Student: The target is a rhodanese domain-containing protein: MKTSNQLVDEAKSKIKEISIQDLKSKSSNPHIILIDIREPDEYQAGYIEHAVNMPRGVLEMRIHQHPSVLQHCDTLVALEALSQHEIYLICRSGGRSALAALSLQNMGFPHVFSIAGGMQAWQDANFPIVQ

The starting antibody Fv, numbered sequentially along each chain, is: VH: QVQLVQSGAEVKKPGSSVKVSCKASGGSFTSSIFHWVRQAPGQGLEYLGYIKVILNRRNYNEKFKGRVTITADKSTSTAYMELSSLRSEDTAVYYCARENYGGPGNTFNYWGQGTMVTVSS VL: DVVMTQSPLSLPVTLGQPASISCRSSQSLVSPVGINYLYWFQQRPGQSPRRLIYKASELSSGVPDRFSGSGSGTDFTLKISRVEAEDVGVYYCMQSIQIPFTFGQGTKLEIK

Folding the sequences together gives this model.
């Protein structure tokens, strides 16, 4: 049996993480995709500007419907177009996003990052949020 | 075929504003990023900013903050750049450039023909 | 801002001979996934710029294979293996790792 912490630590050894500082420096760049994988009520309480909410439980099923690729009717074409982007996943503390990053890598996404420390670290650093 | 057709040349007085249009055809307008770049006569290229249409996300070169506004009209598939408080130093050819399908690999692969803006001195 | 420095600024070449243009950035252009956010553009006299190279080394569609790009991090090179008359113009490097995107000063290629 594995605890959730052990499962998350294993995922972190297989995925890429970046700090909230690095995310802040990239937030102006139009080429990144930021996905907030928290539940809708968490997202509605405050989020990073331009983050799109796709809750963890439906992420893999909905990611091809991201606004950046909605012009594509074919699912595989949409997924391929998304795969050209750097995709940043944020949750509350970095656990859910690490597991989700591993899942997206298994789908074939080559450029997926989990934000270490999540929204908690972002808010503790007094970085901007919107409601 | 992706094409970008810009509005015609303009002559402006110092202190006025100019709004340059960039009509896009081909590809998905809403999934595009439009960039604006200018080139003073005999000079190099200078970035003004972008709009990511689907999110209405705009960001400007800090050098021009307060004077530049970039917008998009989905109904006419047209991007706009407006520069206010014009000075003689703003005399330049203004280009729009389009990025289809997002991502760093497809940046600036389509350019408009350019719009000459002359600020009288 | 990321400063992009090109060398040389003027490049007279003999037809059929190779040409090389250097571009140096004030900070690394490598993304966390190993992509170099570096581009090369060609601007022929009286025309809009045309993208030649993206991701430092990838050739854009319709660009002759006598053009090539190399380099990583902060030092990049555009090469033309055999200069043709149609290659006359100004060449710019550009970075897209952060806003504002910035260009080199330009290199004017001329046939001597």
């Amino acid at each position: 049996m594995k605890t959730s912490n052990q499962l998350v630590d294993e995922a972190k050894s297989k995925i890429k993480e970046i700090s909230i500082q690095d995310l802040k420096s990239k937030s102006s760049n139009p080429h990144i995709i930021l996905i907030d994988i928290r539940e809708p009520d968490e997202y509605q309480a405050g989020y990073i500007e331009h983050a799109v909410n796709m809750p963890r439980g439906v992420l893999e099923m909905r990611i091809h419907q991201h606004p950046s690729v909605l012009q594509h009717c074919d699912t595989l074409v949409a997924l391929e177009a998304l795969s050209q982007h750097e995709i940043y996943l944020i949750c509350r503390s970095g656990g859910r996003s690490a597991l989700a990053a591993l899942s997206l890598q298994n789908m074939g996404f080559p450029h997926v990052f989990s934000i270490a420390g999540g929204m908690q670290a972002w808010q503790d650093a007094n970085f901007p949020i919107v409601q | 075929q992706v094409q970008l057709v810009q509005s015609g040349a303009e002559v402006k007085k110092p202190g006025s504003s100019v709004k340059v249009s960039c009509k896009a055809s081909g590809g998905s307008f809403t999934s595009s990023i439009f960039h604006w770049v200018r080139q003073a006569p005999g000079q190099g290229l200078e970035y003004l900013g972008y709009i990511k249409v689907i999110l209405n996300r705009r960001n400007y070169n800090e050098k021009f903050k307060g004077r530049v506004t970039i917008t998009a009209d989905k109904s006419t598939s047209t991007a706009y750049m407006e520069l206010s408080s014009l000075r003689s130093e703003d005399t330049a050819v203004y280009y729009c450039a389009r990025e289809n399908y997002g991502g760093p690999g497809n940046t600036f692969n389509y350019w408009g023909q350019g719009t000459m803006v002359t600020v009288s001195s | 801002d990321v400063v992009m420095t090109q060398s040389p600024l003027s490049l007279p070449v003999t037809l059929g001979q190779p040409a090389s243009i250097s571009c140096r950035s004030s900070q690394s252009l490598v993304s966390p996934v190993g992509i170099n956010y570096l581009y090369w553009f060609q601007q022929r006299p009286g025309q809009s710029p045309r993208r030649l190279i993206y991701k430092a080394s990838e050739l854009s569609s319709g660009v002759p294979d006598r053009f090539s790009g190399s380099g990583s991090g902060t030092d990049f090179t555009l090469k033309i293996s055999r200069v043709e008359a149609e290659d006359v113009g100004v060449y710019y490097c550009m970075q897209s790792i952060q806003i504002p995107f910035t260009f080199g000063q330009g290199t004017k290629l001329e046939i001597k």

Tutor: Every structure and binding outcome here is a computational prediction, not a measurement.

Student: VH P104 only grazes target H31 and Q84. What does P104Q do?

Tutor: It scores level with the start, which remains the current lead. The glutamine rests against target H31, while VH N59 loses its hydrogen bond to target S28, perhaps an even trade.

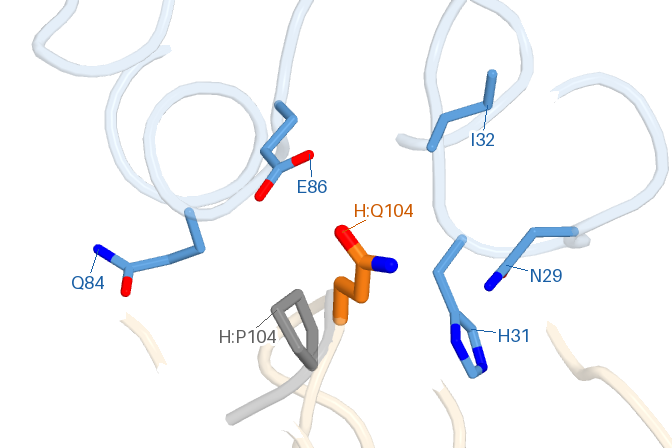
VH P104Q near target H31 and Q84, with the old side chain gray, the new one orange and target residues blue. In every panel, a dashed line is a polar contact in that particular model; the description keeps to bonds found in a majority of the models.

Student: VH E99 hydrogen-bonds to target H31, and VH Y101 touches target Q71. What about E99D/Y101F?

Tutor: Predicted affinity hardly changes, so neither is kept. The shorter acid still bonds to target H31, while the phenylalanine finds no steady partner, suggesting the Q71 contact contributes little.

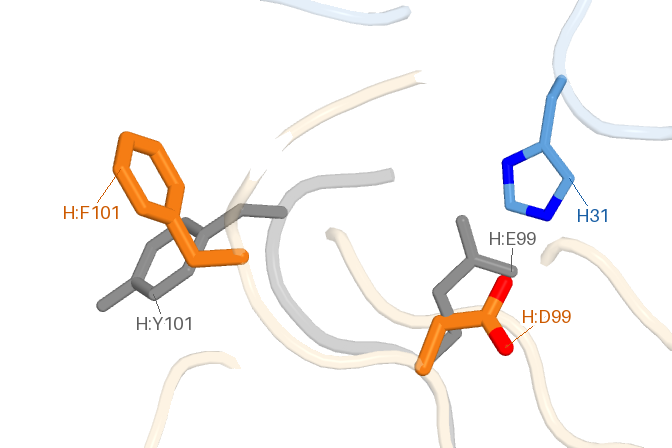
VH E99D/Y101F near target H31, with the old binder laid onto the new pose.

Student: And VH Y50R/I54P? The tyrosine bonds to the backbone of target S28 and lies against P30; the isoleucine touches target P67.

Tutor: This mutant scores far below the current lead and cannot be placed reliably. Losing the aromatic ring or distorting the loop with proline could be responsible, but their effects cannot be separated.

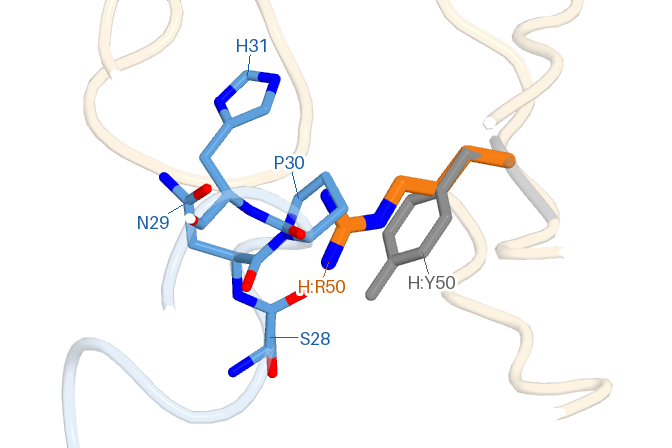
VH Y50R near target S28 and P30, with the mutant laid onto the earlier design's pose.

Student: What if VH E99H replaces the acid that bonds to target H31?

Tutor: Computed binding goes down, and the pose is uncertain. Since aspartate preserves that bond, this position probably prefers a carboxylate facing the target histidine.

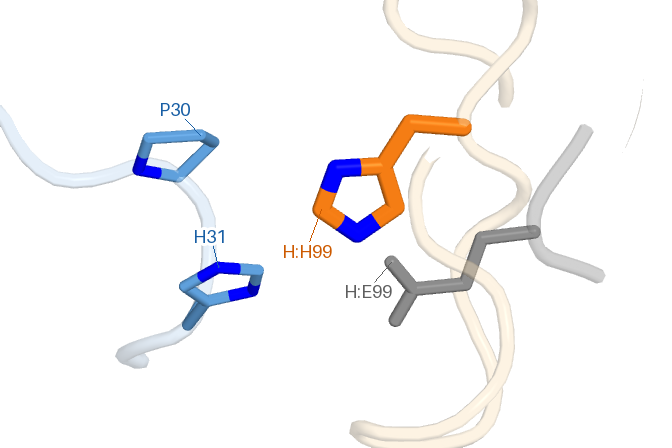
VH E99H beside target P30 and H31.

Student: VL S96 bonds through its backbone to target N29. How does S96K fare?

Tutor: It is predicted to bind much more weakly. No dependable pose shows why, though a long, charged lysine may not fit where serine does.

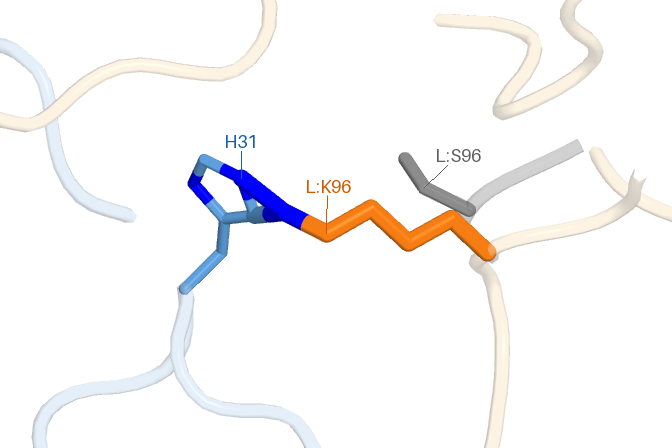
VL S96K beside target H31.

Student: VL P32, in CDR-L1, sits against target F113. What happens with P32N?

Tutor: Predicted affinity increases sharply, making this the current lead. Asparagine keeps the F113 contact and adds hydrogen bonds to target D22 and Y88. Its amide likely satisfies polar groups that proline cannot.

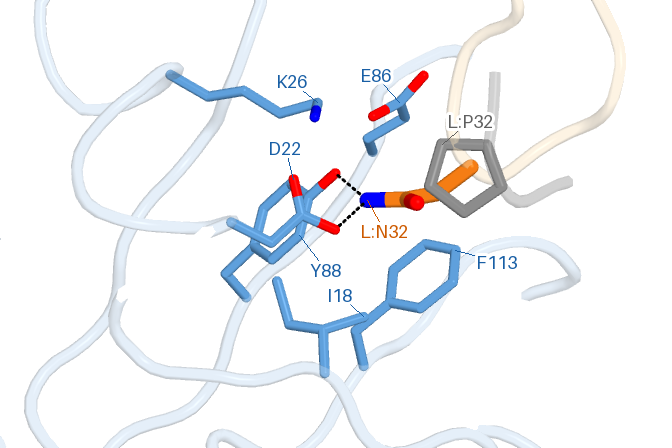
VL P32N among target D22, Y88 and F113.

Student: Then what does VL N32L do, replacing that partner of target D22 and Y88?

Tutor: It scores about the same, so asparagine stays. Leucine lies against target K26 and F113, its backbone bonds to target E86, and several contacts shift elsewhere. Packing can apparently substitute for the amide's bonds, so the earlier gain may partly reflect removing proline.

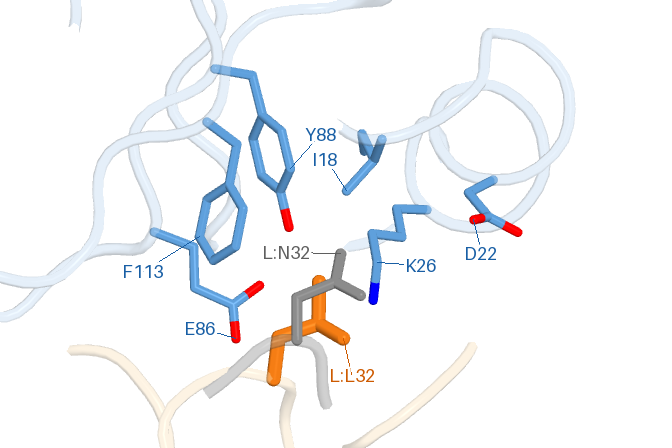
VL N32L among target D22, K26, E86, Y88 and F113.

Student: Next door, VL S31 hydrogen-bonds to target E86. What about S31Y?

Tutor: It comes out behind in the prediction. Tyrosine leans on target K26 and E86 without making the bond, which suggests bulk is a poor substitute for a well-placed small hydroxyl.

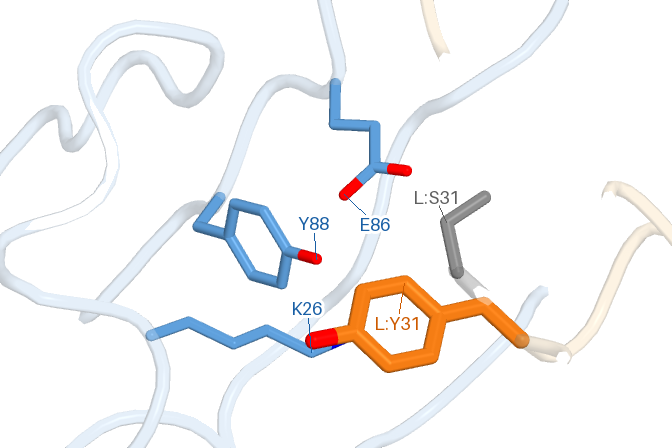
VL S31Y near target K26, E86 and Y88.

Student: VH K52, in CDR-H2, bonds to the backbone of target P30. How does K52V compare?

Tutor: It scores above the current lead and replaces it. Valine nestles against target P30, although VH T107 and VL F101 lose touch with target H31. A compact nonpolar group plausibly suits the proline ring and avoids the cost of burying a charge.

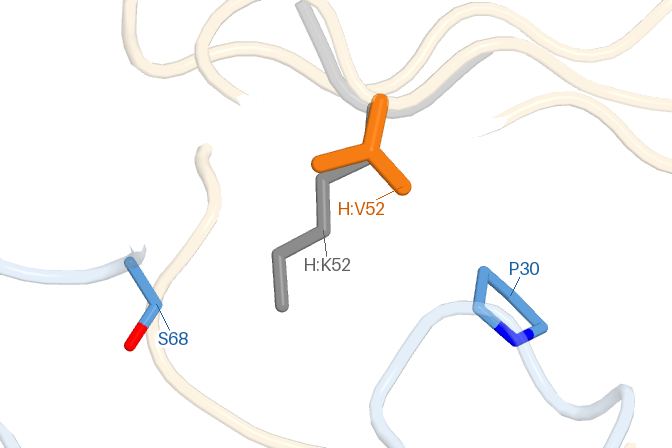
VH K52V near target P30 and S68.

Student: VH G102, in CDR-H3, just brushes target H85. What does G102Y give?

Tutor: Computed binding goes up, and the mutation is kept. Tyrosine reaches target A81 and bonds to the backbone of target S68, while VH Y101 gains contacts with target H31 and H85. Filling this space seems to outweigh the bonds lost from VL Y37 to target E86 and from VL S96 to target N29.

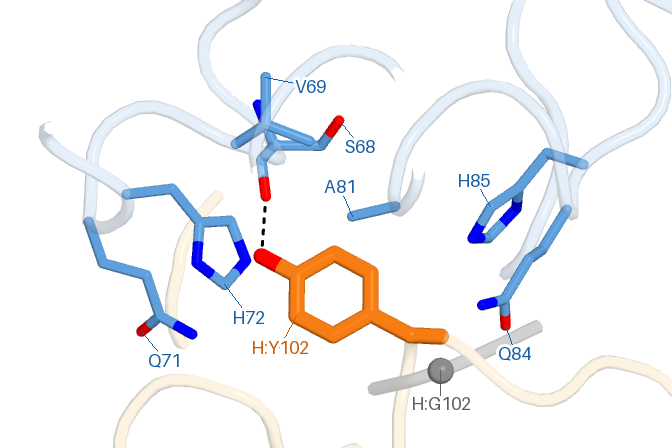
VH G102Y among target S68, A81 and H85.

Student: VL V33 touches target E86, H111 and F113. And V33H?

Tutor: The prediction is essentially unchanged, so valine stays. Histidine adds hydrogen bonds to target E86 but gives up the F113 contact, and these may cancel.

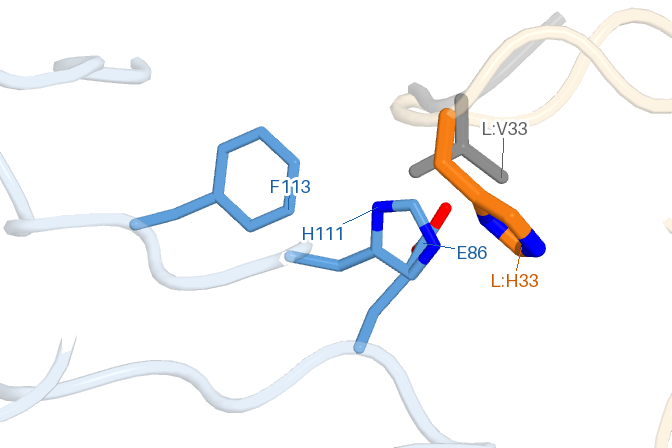
VL V33H beside target E86, H111 and F113.

Student: VH Y101 now touches target S68 and H85, with backbone bonds to target H31 and H85. VH Y102 engages target S68 and A81. What about Y101F/Y102H?

Tutor: The pair is predicted to bind more tightly and joins the current lead. Those contacts persist, phenylalanine adds packing against target H31 and I33, and histidine adds packing against target S68 and H85 plus a hydrogen bond to H85. The rings may simply fit better, but neither mutation is tested alone, so neither can claim the gain.

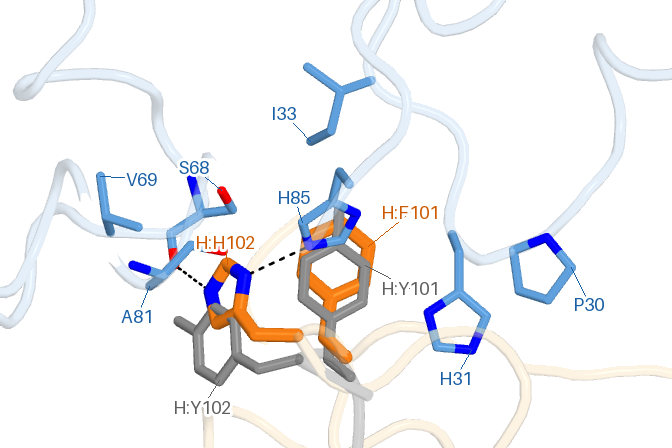
VH Y101F/Y102H among target H31, I33, S68, A81 and H85.

Student: VL I99, in CDR-L3, rests on target S28 and P30. What does I99V do?

Tutor: Computed binding holds steady, and isoleucine is retained. Valine reaches only target S28, so this position's contact with P30 looks dispensable.

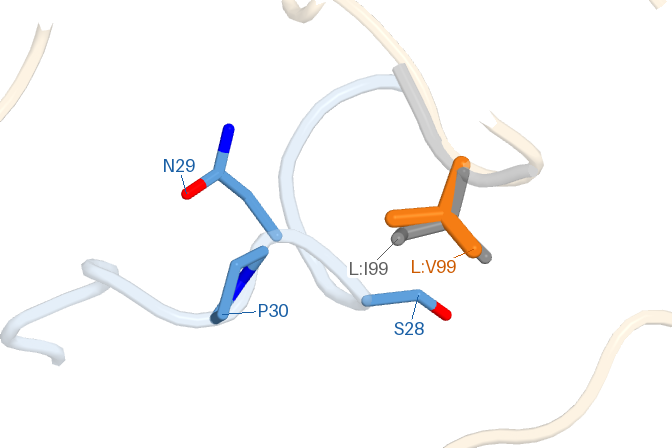
VL I99V near target S28, N29 and P30.

Student: VL I97 makes a backbone hydrogen bond to target N29. How about I97V?

Tutor: It roughly ties with the current lead, which stands. Valine only skims target S25 and N29, while VH N59 gains a bond to target S28, possibly compensating.

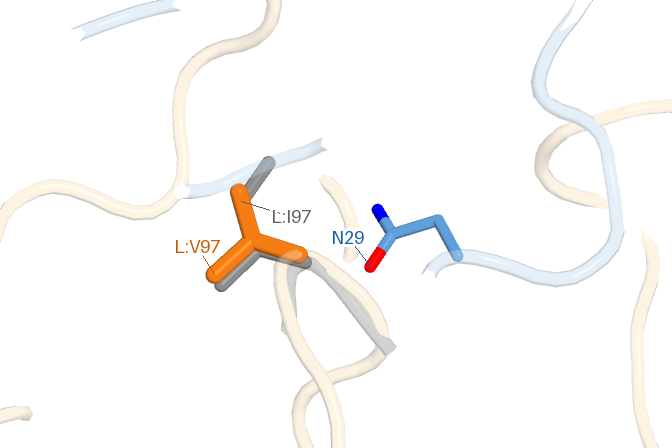
VL I97V beside target N29.

Student: VH P104 now lies against target H31, Q84 and H85. What happens with P104L?

Tutor: Predicted affinity stays about the same, so proline remains. Leucine contacts target H85 and E86, and the backbone of VH G103 bonds to target H31. Together with the glutamine mutant, this suggests a tolerant position.

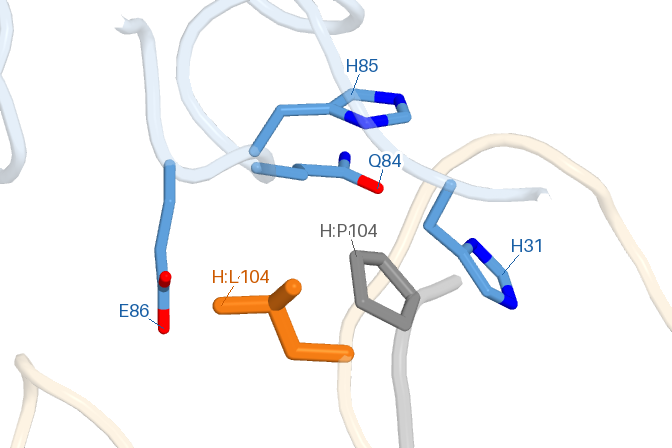
VH P104L among target H31, Q84, H85 and E86.

Student: Which design is best overall?

Tutor: The one carrying VH K52V/Y101F/G102H and VL P32N. It scores far above the start, with a confidently modelled interface: VH: QVQLVQSGAEVKKPGSSVKVSCKASGGSFTSSIFHWVRQAPGQGLEYLGYIVVILNRRNYNEKFKGRVTITADKSTSTAYMELSSLRSEDTAVYYCARENFHGPGNTFNYWGQGTMVTVSS VL: DVVMTQSPLSLPVTLGQPASISCRSSQSLVSNVGINYLYWFQQRPGQSPRRLIYKASELSSGVPDRFSGSGSGTDFTLKISRVEAEDVGVYYCMQSIQIPFTFGQGTKLEIK

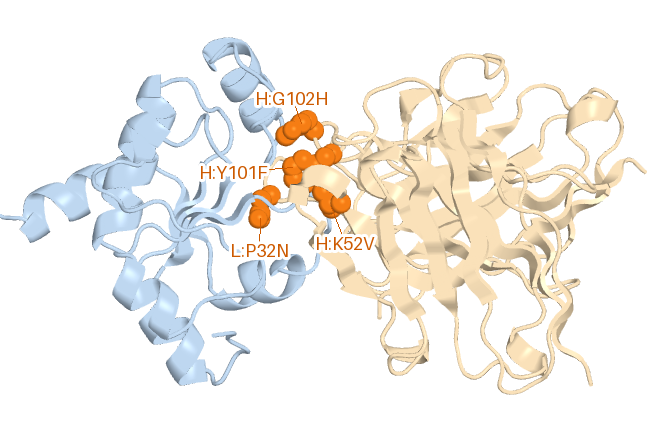
The final complex, with the target pale blue, the binder pale orange and side chains that differ from the start as orange spheres.

Student: So what does this target want from a binder?

Tutor: The predictions favor surrounding the target's S28 to H31 loop, with nonpolar or aromatic groups against P30, from VH I33, Y50 and V52 and VL F101, and an acid at VH 99 facing target H31. They also favor rings at VH 101 and 102, best as phenylalanine and histidine together, reaching target S68, A81 and H85. In CDR-L1, they prefer a small hydroxyl at VL 31 for target E86, and asparagine or leucine over proline at VL 32, beside target F113.

VH 104 and VL 33, 97 and 99 tolerate the replacements tried, without a predicted gain. The predictions argue against tyrosine at VL 31, lysine at VL 96, histidine at VH 99 and the VH Y50R/I54P pair.